# An antibody against a bacterial four-helix bundle protein

The surface this antibody Fv covers on its target, a bacterial four-helix bundle protein, consists of helical stretches and adjoining loops. Nothing here is measured: structures and effects alike come from a prediction model.

Target: MAHLKLDELVVYRRSEELADHCWNLVWAWDSFARETVGRQLIRAADSIGANIAEGFGRASTADNQRFVRIARGSLYEVRHFLRRADARGLVGEREKKRLREITCELPRLLNGYLRSLKCASVVAEQGP

Starting design: VH: QVQLQQSGADLVRPGASVKLSCTASGFGYKLLDVHWVKQRPEQGLEWIGRIDAYFPEIKYAPKFQDKATLTADTSSNTAYLQLSSLTSEDTAVYYCGRANALDSWGQGTTLTVSS VL: DIVMTQSQKLMSTSVGDRVSITCKASQIVDKYLAWYQQKPGQSPKPLIYLTSTQHTGVPDRFTGSGSGTDFTLTINNVQSDDLADYFCLQQGNQPYTFGAGTKLELK

Predicted starting complex, target first:
């Protein structure tokens, strides 16, 4: 069962935390890196939370699940751009550790949220 | 890893000009985004300006706009700070720093302006 | 220009203490505040950017906090190696401006 408020949803809060870490990482870069891989990373990172929020505002559970899967896709884009940034020497060891922790946890949270929506949808459709 | 190597100490007369350099090293690295900072004991640290050699853009602090000229040579991975019409007020240590966060600094160049 | 005020010019402390160095901006600079350490004869070393984000290689005992105009660098468990000058830098508006510095010495 989803929370009553968006900002109490753990997966949403963790997506915001990931996006903030990506922002702080990119902000520090030279302008070429910020305007190329940086733009792509920030866009992808912010898309995770944006899609969770969009799904949360939808009337049907099926629409919600669709947007959560789009958010999961954006998470894989973030992992791609972080991998490219790291290959280009743009990610220090401290940032790598911090980002690895969140990017490893967030897929599990997204999948758990999807499962909770499936369970809620089946119960609601069956009724009492 | 990026290392910034600055030109050596210089002693110059009032009225002259000087060109200080900052060269980045590291395989495959390009020095594209460089800040310059002036340090005097009584005045502390002062941001002179920034040069982006790629998109090209140069920004100066207003007090240095008529004193400093920032240039870069991307082929030699070197940024330059030229100071003109030197006075005793220009006696200082000058630093270069890279990227938006100033995450690497050169060792500094001591400039002495003496008559 | 934004004036950055470090009201404490000199602070004396002991090994193991917690020290807080403050920096106040004359205008809102949001989170665009950095901290640097400088030892005699050396170039500044970066510690913190964006108020609270530690640079790679900075010991965890250095933390930053604050927002808007009021900012703090906290050094936990002070070590003798922390004898240095500490400067804040605002990057919220150009020209970027530094505080005058706070010298940390051991008793």
């Amino acid at each position: 069962m989803a929370h009553l408020k968006l900002d109490e949803l753990v997966v949403y809060r963790r997506s915001e935390e990931l996006a903030d870490h990506c922002w702080n990482l990119v902000w520090a870069w030279d302008s070429f890196a910020r305007e190329t891989v940086g733009r792509q990373l920030i866009r992808a990172a912010d898309s995770i939370g944006a899609n969770i929020a969009e799904g949360f505002g939808r009337a049907s559970t099926a629409d919600n699940q669709r947007f959560v899967r789009i958010a999961r896709g954006s998470l894989y884009e973030v992992r791609h751009f972080l991998r490219r940034a790291d290959a280009r020497g743009l990610v220090g060891e401290r940032e790598k550790k911090r980002l690895r922790e969140i990017t490893c946890e967030l897929p599990r949270l997204l999948n758990g949220y999807l499962r909770s929506l499936k369970c809620a949808s089946v119960v609601a459709e069956q009724g009492p | 890893q990026v290392q910034l190597q600055q030109s050596g100490a210089d002693l110059v007369r009032p009225g002259a000009s000087v060109k200080l350099s900052c060269t980045a090293s590291g395989f495959g690295y390009k020095l594209l985004d460089v800040h310059w900072v002036k340090q005097r004991p009584e005045q502390g640290l002062e941001w002179i300006g920034r040069i982006d050699a790629y998109f090209p853009e140069i920004k100066y602090a207003p007090k240095f706009q008529d004193k400093a000229t920032l240039t870069a040579d991307t082929s030699s991975n070197t940024a330059y700070l030229q100071l003109s019409s030197l006075t005793s007020e220009d006696t200082a240590v000058y630093y270069c720093g890279r990227a938006n966060a100033l995450d690497s600094w050169g060792q500094g160049t001591t400039l002495t302006v003496s008559s | 220009d934004i004036v950055m005020t470090q009201s404490q010019k000199l602070m004396s402390t002991s090994v193991g203490d917690r020290v807080s160095i403050t920096c106040k901006a004359s205008q809102i600079v949001d989170k665009y505040l950095a901290w640097y350490q400088q030892k005699p004869g050396q170039s500044p070393k970066p510690l913190i950017y964006l108020t609270s984000t530690q640079h790679t290689g900075v010991p965890d005992r250095f933390t930053g906090s604050g927002s808007g105009t009021d900012f703090t660098l906290t050094i936990n468990n002070v070590q003798s190696d922390d004898l240095a000058d500490y400067f804040c830098l605002q990057q919220g508006n150009q020209p970027y401006t530094f505080g005058a510095g706070t010298k940390l010495e051991l008793k």

Antibody residues are marked HC (heavy chain) or LC (light chain); unmarked residues are the target's. Numbering is sequential along each chain. Each candidate mutates the reference, the best design so far.

## HC valine 34 to isoleucine; LC asparagine 93 to serine

Can CDR-H1 and CDR-L3 residues with no steady target contact matter? The pair is predicted to be beneficial and becomes the reference. Neither replacement makes steady contact either, so the contacts leave the gain unexplained.

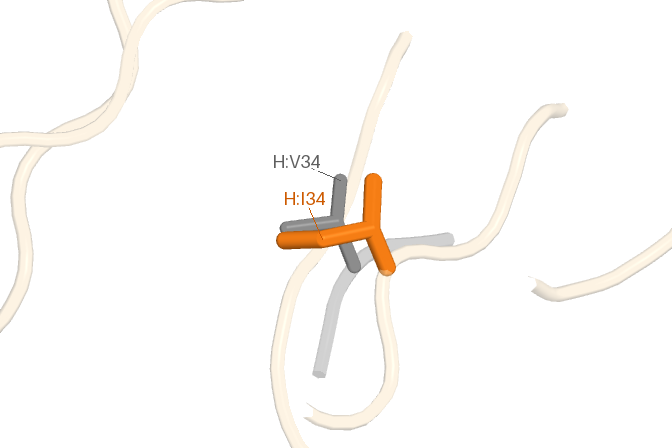
HC valine 34 to isoleucine, with no target residue near enough to draw; close-ups show old side chains gray, new ones orange and the target blue. Dashes in these pictures mark polar contacts in a single prediction; a bond that most other predictions lack is treated as absent in the text.

## HC tyrosine 29 to isoleucine, alanine 101 to asparagine; LC tyrosine 49 to glycine, threonine 56 to valine

HC Tyr29 touches Phe32, HC Ala101 and framework LC Tyr49 hold Ala28, and LC Thr56 grazes Gly92. What happens when all change? Predicted affinity decreases sharply, and the model cannot place the antibody reliably. Removing the LC Tyr49 ring, which also covers Trp27, may contribute.

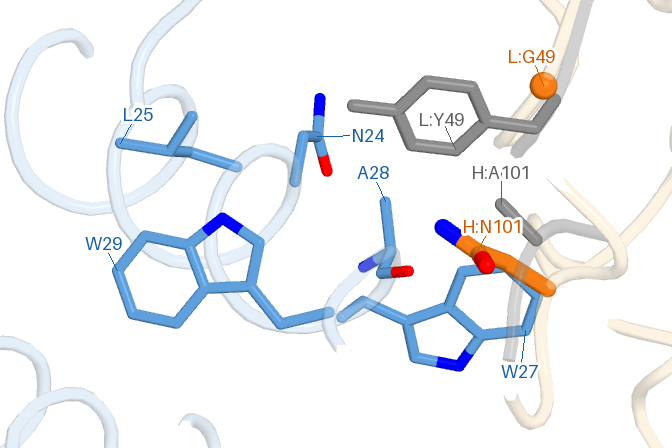
LC tyrosine 49 to glycine and HC alanine 101 to asparagine, overlaid on the reference pose near Trp27 and Ala28.

## HC aspartate 52 to glutamate, alanine 99 to glycine

HC Asp52 (CDR-H2) hydrogen-bonds to Ser31, while HC Ala99 (CDR-H3) brushes Ala28 through Asp30. Do such modest changes register? They are predicted to be deleterious. The longer glutamate touches Ser31 without bonding, and CDR-H3 loses backbone bonds to Ala28 and Trp29, perhaps because glycine loosens it.

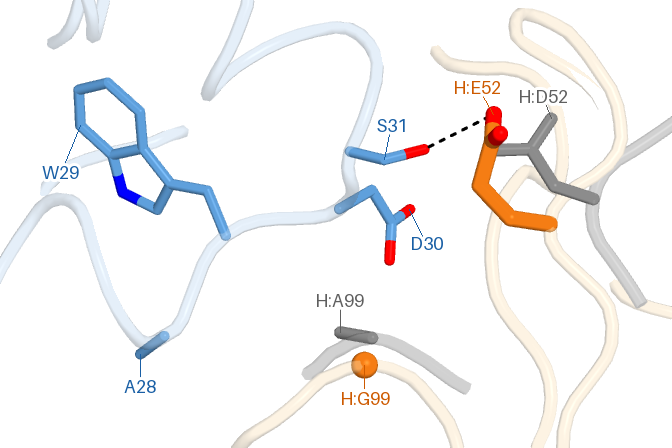
HC aspartate 52 to glutamate and alanine 99 to glycine, near Asp30 and Ser31.

## HC leucine 32 to serine; LC glutamine 54 to leucine

HC Leu32 (CDR-H1) rests against Asp30 and Phe32; LC Gln54 (CDR-L2) hydrogen-bonds to Arg94. How does exchanging polar and nonpolar character fare? Predicted affinity increases, giving a new reference. The serine hydrogen-bonds to Asp30, Ser31 and the Phe32 backbone, plausibly suiting this polar spot, while the new leucine simply leans on Arg94. Either mutation could be responsible.

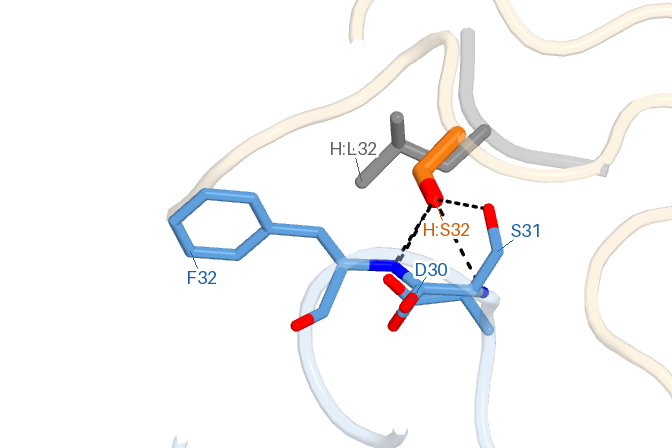
HC leucine 32 to serine, beside Asp30, Ser31 and Phe32.

## HC serine 32 to tyrosine, aspartate 33 to arginine; LC threonine 56 to serine, glutamine 91 to methionine

Beside HC Ser32 and its hydrogen bonds, HC Asp33 forms a salt bridge with Arg34. LC Thr56 skims Glu95, and LC Gln91 (CDR-L3) touches Trp27. Are they replaceable? By the model, this candidate is much less likely to bind. Tyrosine loses the Ser31 bonds, and arginine probably repels Arg34. Methionine still touches Trp27.

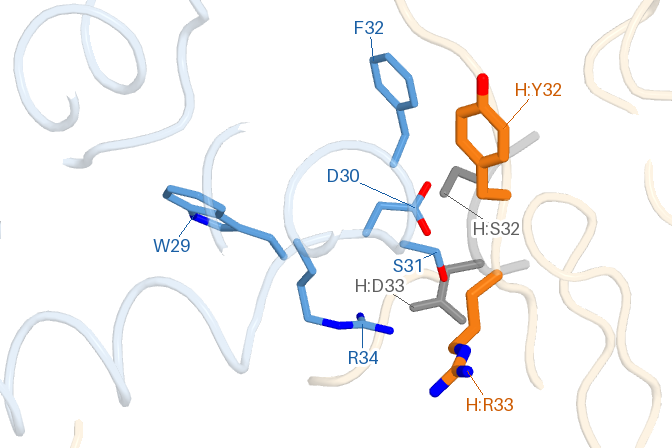
HC serine 32 to tyrosine and aspartate 33 to arginine, near Asp30 and Arg34.

## HC tyrosine 29 to serine, serine 32 to glycine, alanine 99 to serine; LC leucine 54 to arginine

These residues touch Phe32, Ser31, Asp30 and Arg94, respectively. What does replacing them do? The set is predicted to be strongly deleterious. HC Ser99 bonds to the Ala28 backbone, but that is probably outweighed: HC Ser29 loses contact, glycine drops the hydrogen bonds, and LC Arg54 brings positive charge to Arg94.

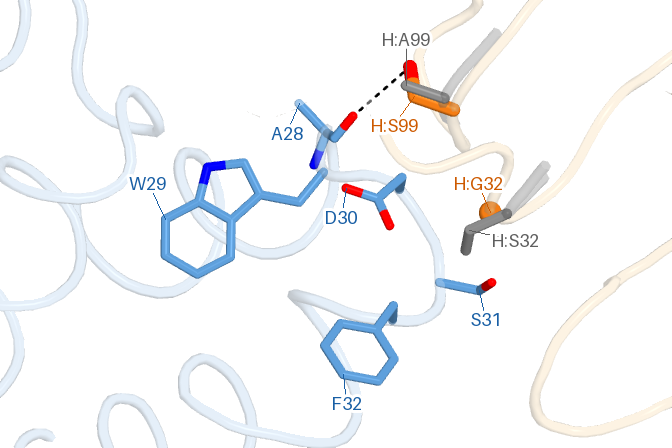
HC serine 32 to glycine and alanine 99 to serine, near Ala28, Asp30 and Ser31.

## HC tyrosine 29 to isoleucine, serine 32 to proline, aspartate 33 to glutamate; LC leucine 50 to valine

The CDR-H1 residues engage Asp30, Phe32 and Arg34, while LC Leu50 (CDR-L2) lies against Asn24 and Trp27. Will new shapes fit? Predicted affinity decreases steeply, leaving no dependable pose. Proline, which cannot donate hydrogen bonds, is one suspect.

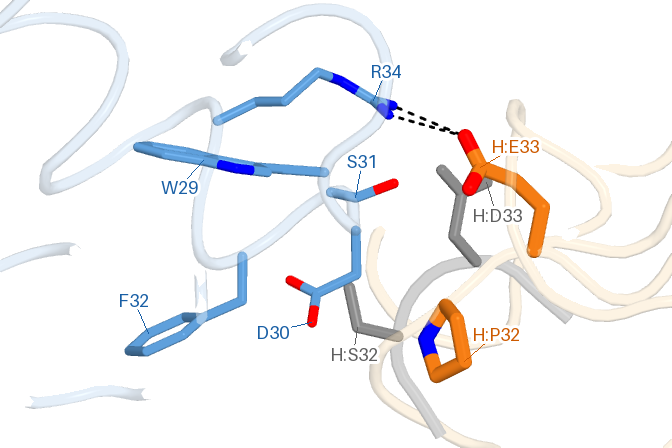
HC aspartate 33 to glutamate and serine 32 to proline, near Ser31 and Arg34.

## HC aspartate 33 to tyrosine, aspartate 52 to serine, phenylalanine 55 to tyrosine; LC tyrosine 49 to histidine

Both aspartates bond to Ser31, HC Phe55 (CDR-H2) meets Phe32 and Glu35, and LC Tyr49 covers Trp27. Can other polar groups serve? The model finds binding far less likely and settles on no trustworthy arrangement. Removing Arg34's acidic partner may be part of the cost.

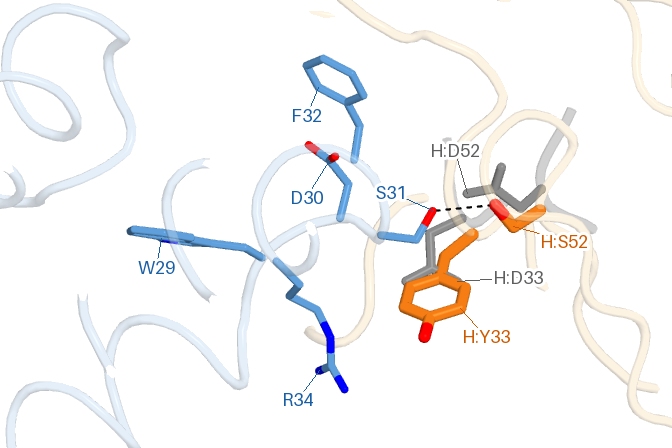
HC aspartate 33 to tyrosine and aspartate 52 to serine, near Ser31 and Arg34.

## LC tyrosine 49 to leucine, leucine 50 to glutamine

Both residues press on Trp27, and the tyrosine also on Ala28. What follows from repacking here? A large decrease in predicted affinity. Glutamine keeps the Asn24 and Trp27 contacts, but leucine only grazes Ala28, suggesting that the ring's reach matters.

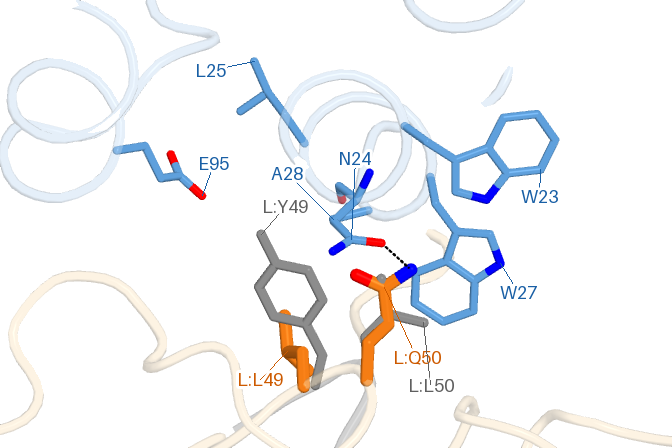
LC leucine 50 to glutamine and tyrosine 49 to leucine, near Asn24, Trp27 and Ala28.

## HC tyrosine 29 to isoleucine; LC tyrosine 32 to tryptophan

HC Tyr29 contacts Phe32, and LC Tyr32 (CDR-L1) contacts Trp27. How do a branched side chain and a larger ring compare? They are predicted to be highly deleterious, with the placement uncertain. Tryptophan may crowd Trp27, although every candidate carrying HC Ile29 so far also lacks a reliable pose.

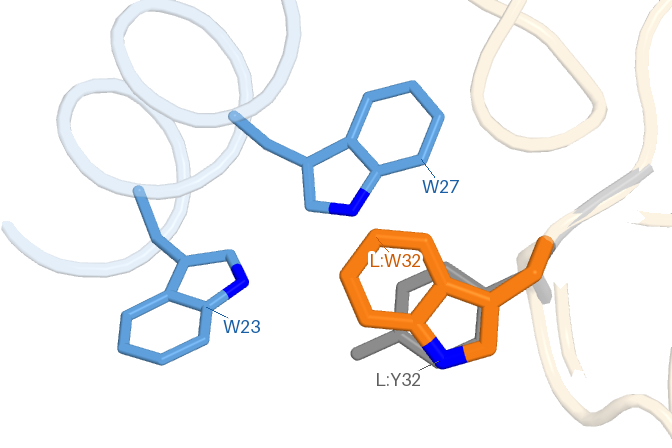
LC tyrosine 32 to tryptophan, overlaid on the reference pose near Trp23 and Trp27.

## HC alanine 101 to aspartate; LC leucine 54 to isoleucine

HC Ala101 (CDR-H3) bonds backbone to backbone with Ala28; LC Leu54 touches Arg94. What do a new charge and an isomer bring? Predicted affinity decreases greatly. Both still touch their partners, but that backbone bond disappears, as does HC Asn100's to Trp29. Aspartate may fit this close approach poorly.

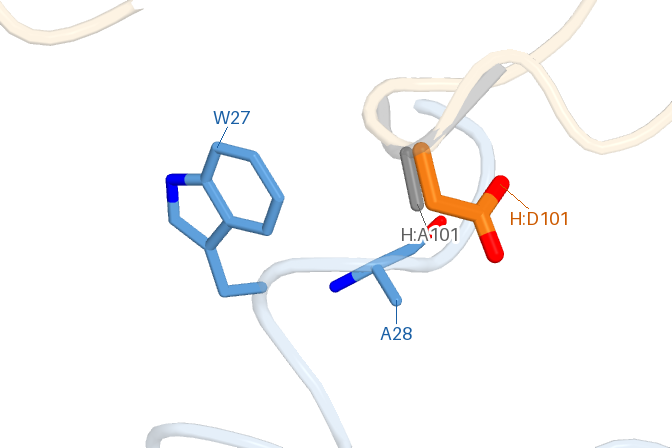
HC alanine 101 to aspartate, beside Trp27 and Ala28.

## HC serine 32 to aspartate, arginine 98 to asparagine

HC Ser32 hydrogen-bonds to Asp30, and HC Arg98 (CDR-H3) forms a salt bridge with it. Does the surrounding charge matter? Binding becomes much less likely, by the model. The salt bridge goes and the new aspartate sits near Asp30, so repulsion probably replaces attraction.

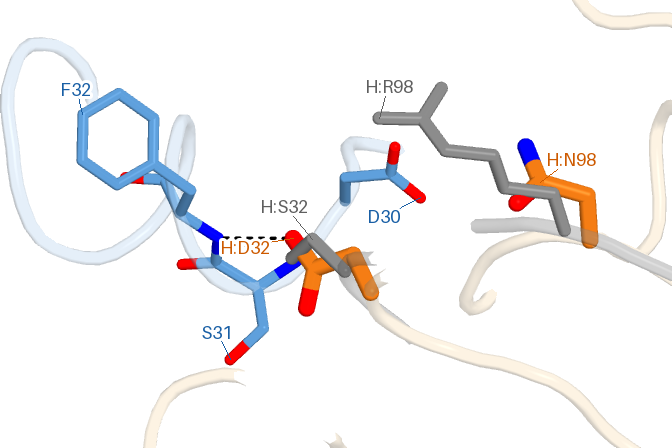
HC serine 32 to aspartate and arginine 98 to asparagine, near Asp30 and Ser31.

## HC asparagine 100 to tyrosine; LC lysine 31 to threonine, leucine 50 to phenylalanine, threonine 56 to asparagine

HC Asn100 bonds to the backbone from Trp27 to Trp29. LC Lys31 and LC Leu50 meet Asn24, and LC Thr56 brushes Glu95. Is there room for more rings? The combination is predicted to be severely deleterious, and no convincing complex emerges. Tyrosine may be too bulky for the asparagine's niche.

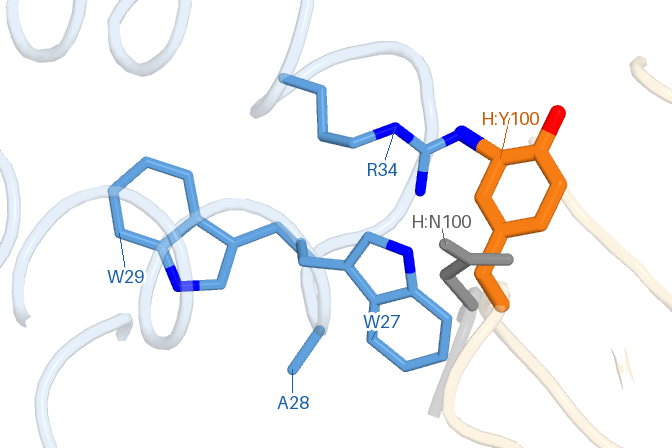
HC asparagine 100 to tyrosine, near Trp27, Ala28 and Trp29.

## HC tyrosine 29 to alanine, phenylalanine 55 to asparagine, arginine 98 to tyrosine; LC glutamine 91 to leucine

HC Tyr29 and HC Phe55 flank Phe32, HC Arg98 pairs with Asp30, and LC Gln91 touches Trp27. What is the net effect? Predicted affinity decreases. Leucine still meets Trp27, but both ring contacts with Phe32 vanish. HC Tyr98 hydrogen-bonds to Asp30, perhaps an incomplete substitute for the salt bridge.

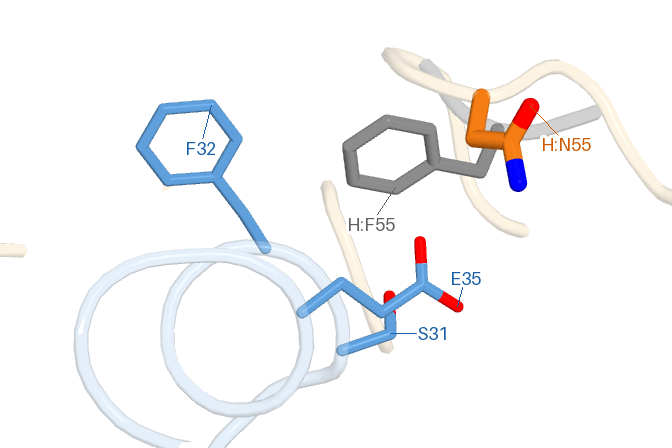
HC phenylalanine 55 to asparagine, near Phe32 and Glu35.

## HC aspartate 33 to glutamate, phenylalanine 55 to glutamate

HC Asp33 pairs with Arg34, and HC Phe55 lies against Phe32 and Glu35. Do glutamates suit these sites? This candidate is less likely to bind, by the model. HC Glu33 preserves the salt bridge, so HC Glu55, near the like-charged Glu35, is the more plausible cause.

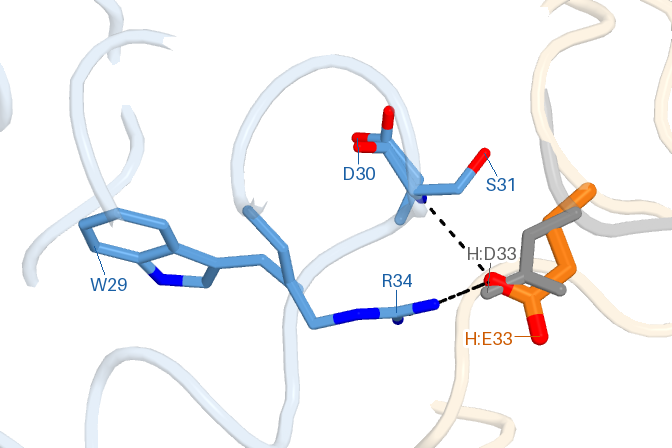
HC aspartate 33 to glutamate, near Ser31 and Arg34.

## HC phenylalanine 55 to lysine, aspartate 103 to asparagine; LC valine 29 to isoleucine, tyrosine 32 to phenylalanine

HC Phe55 touches Phe32 and Glu35, and LC Tyr32 touches Trp27; HC Asp103 (CDR-H3) and LC Val29 (CDR-L1) make no steady contact. How does this set perform? It is predicted to be beneficial and becomes the reference. HC Asn103 gains a bond to the Ala28 backbone, possibly helping, and LC Phe32 keeps the Trp27 contact. HC Lys55 sits near the like-charged Arg34, so it may merely be tolerated.

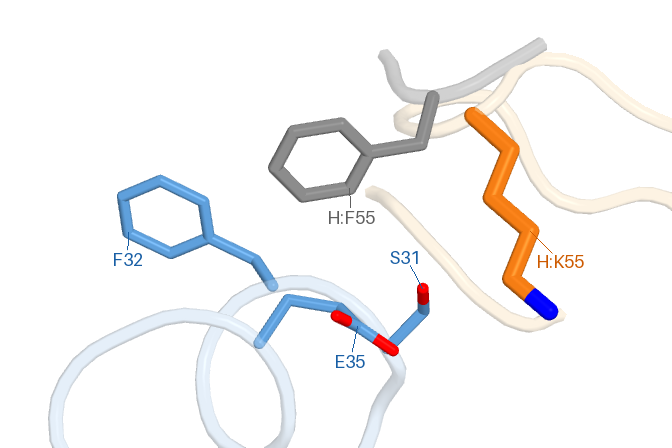
HC phenylalanine 55 to lysine, near Phe32 and Glu35.

## HC tyrosine 29 to lysine, aspartate 52 to glycine, tyrosine 54 to tryptophan; LC leucine 50 to phenylalanine

HC Tyr29 now grazes Asp30, HC Asp52 and HC Tyr54 meet Ser31, and LC Leu50 spans Trp23, Asn24 and Trp27. What comes of resizing them? Predicted affinity decreases substantially. Glycine and tryptophan both let go of Ser31, and phenylalanine misses Trp27; these losses probably add up.

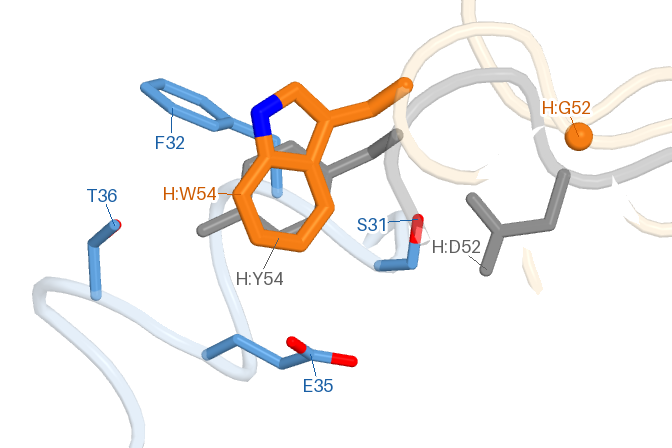
HC tyrosine 54 to tryptophan and aspartate 52 to glycine, near Ser31, Phe32 and Glu35.

## What the predictions favor

The best design is the candidate that introduces HC Lys55 and HC Asn103. It keeps both earlier beneficial pairs and is predicted to be far better than the start.

Final design: VH: QVQLQQSGADLVRPGASVKLSCTASGFGYKLSDIHWVKQRPEQGLEWIGRIDAYKPEIKYAPKFQDKATLTADTSSNTAYLQLSSLTSEDTAVYYCGRANALNSWGQGTTLTVSS VL: DIVMTQSQKLMSTSVGDRVSITCKASQIIDKFLAWYQQKPGQSPKPLIYLTSTLHTGVPDRFTGSGSGTDFTLTINNVQSDDLADYFCLQQGSQPYTFGAGTKLELK

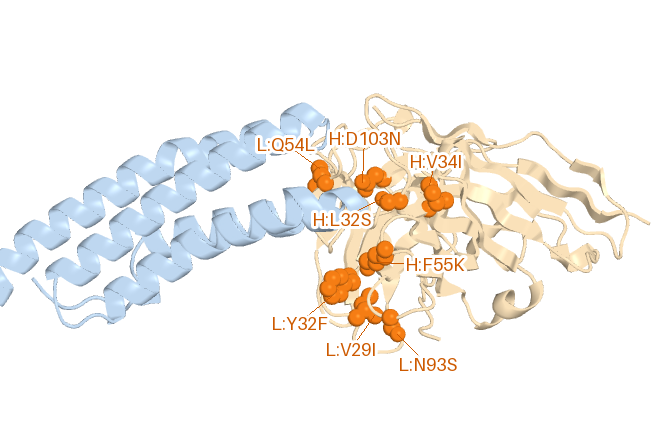
The final complex, with the target pale blue, the binder pale orange and side chains differing from the start as orange spheres.

Most mutations come in groups, so individual preferences remain inferences. Around Asp30, Ser31 and Arg34, the predictions favor small hydrogen-bonding groups and complementary charges: HC Ser32, HC Asp33, HC Asp52 and HC Arg98. Along the backbone from Trp27 to Trp29, they favor compact, uncharged HC Ala99, HC Asn100, HC Ala101 and HC Asn103. Trp27 appears to want the packing of LC Phe32, LC Tyr49 and LC Leu50, while Arg94 takes LC Leu54 and a salt bridge from LC Asp60.

The predictions argue against bulk at HC 32 and HC 100, losing the LC Tyr49 ring, and placing like charges beside Asp30, Glu35 or Arg94, or at HC 33 opposite Arg34.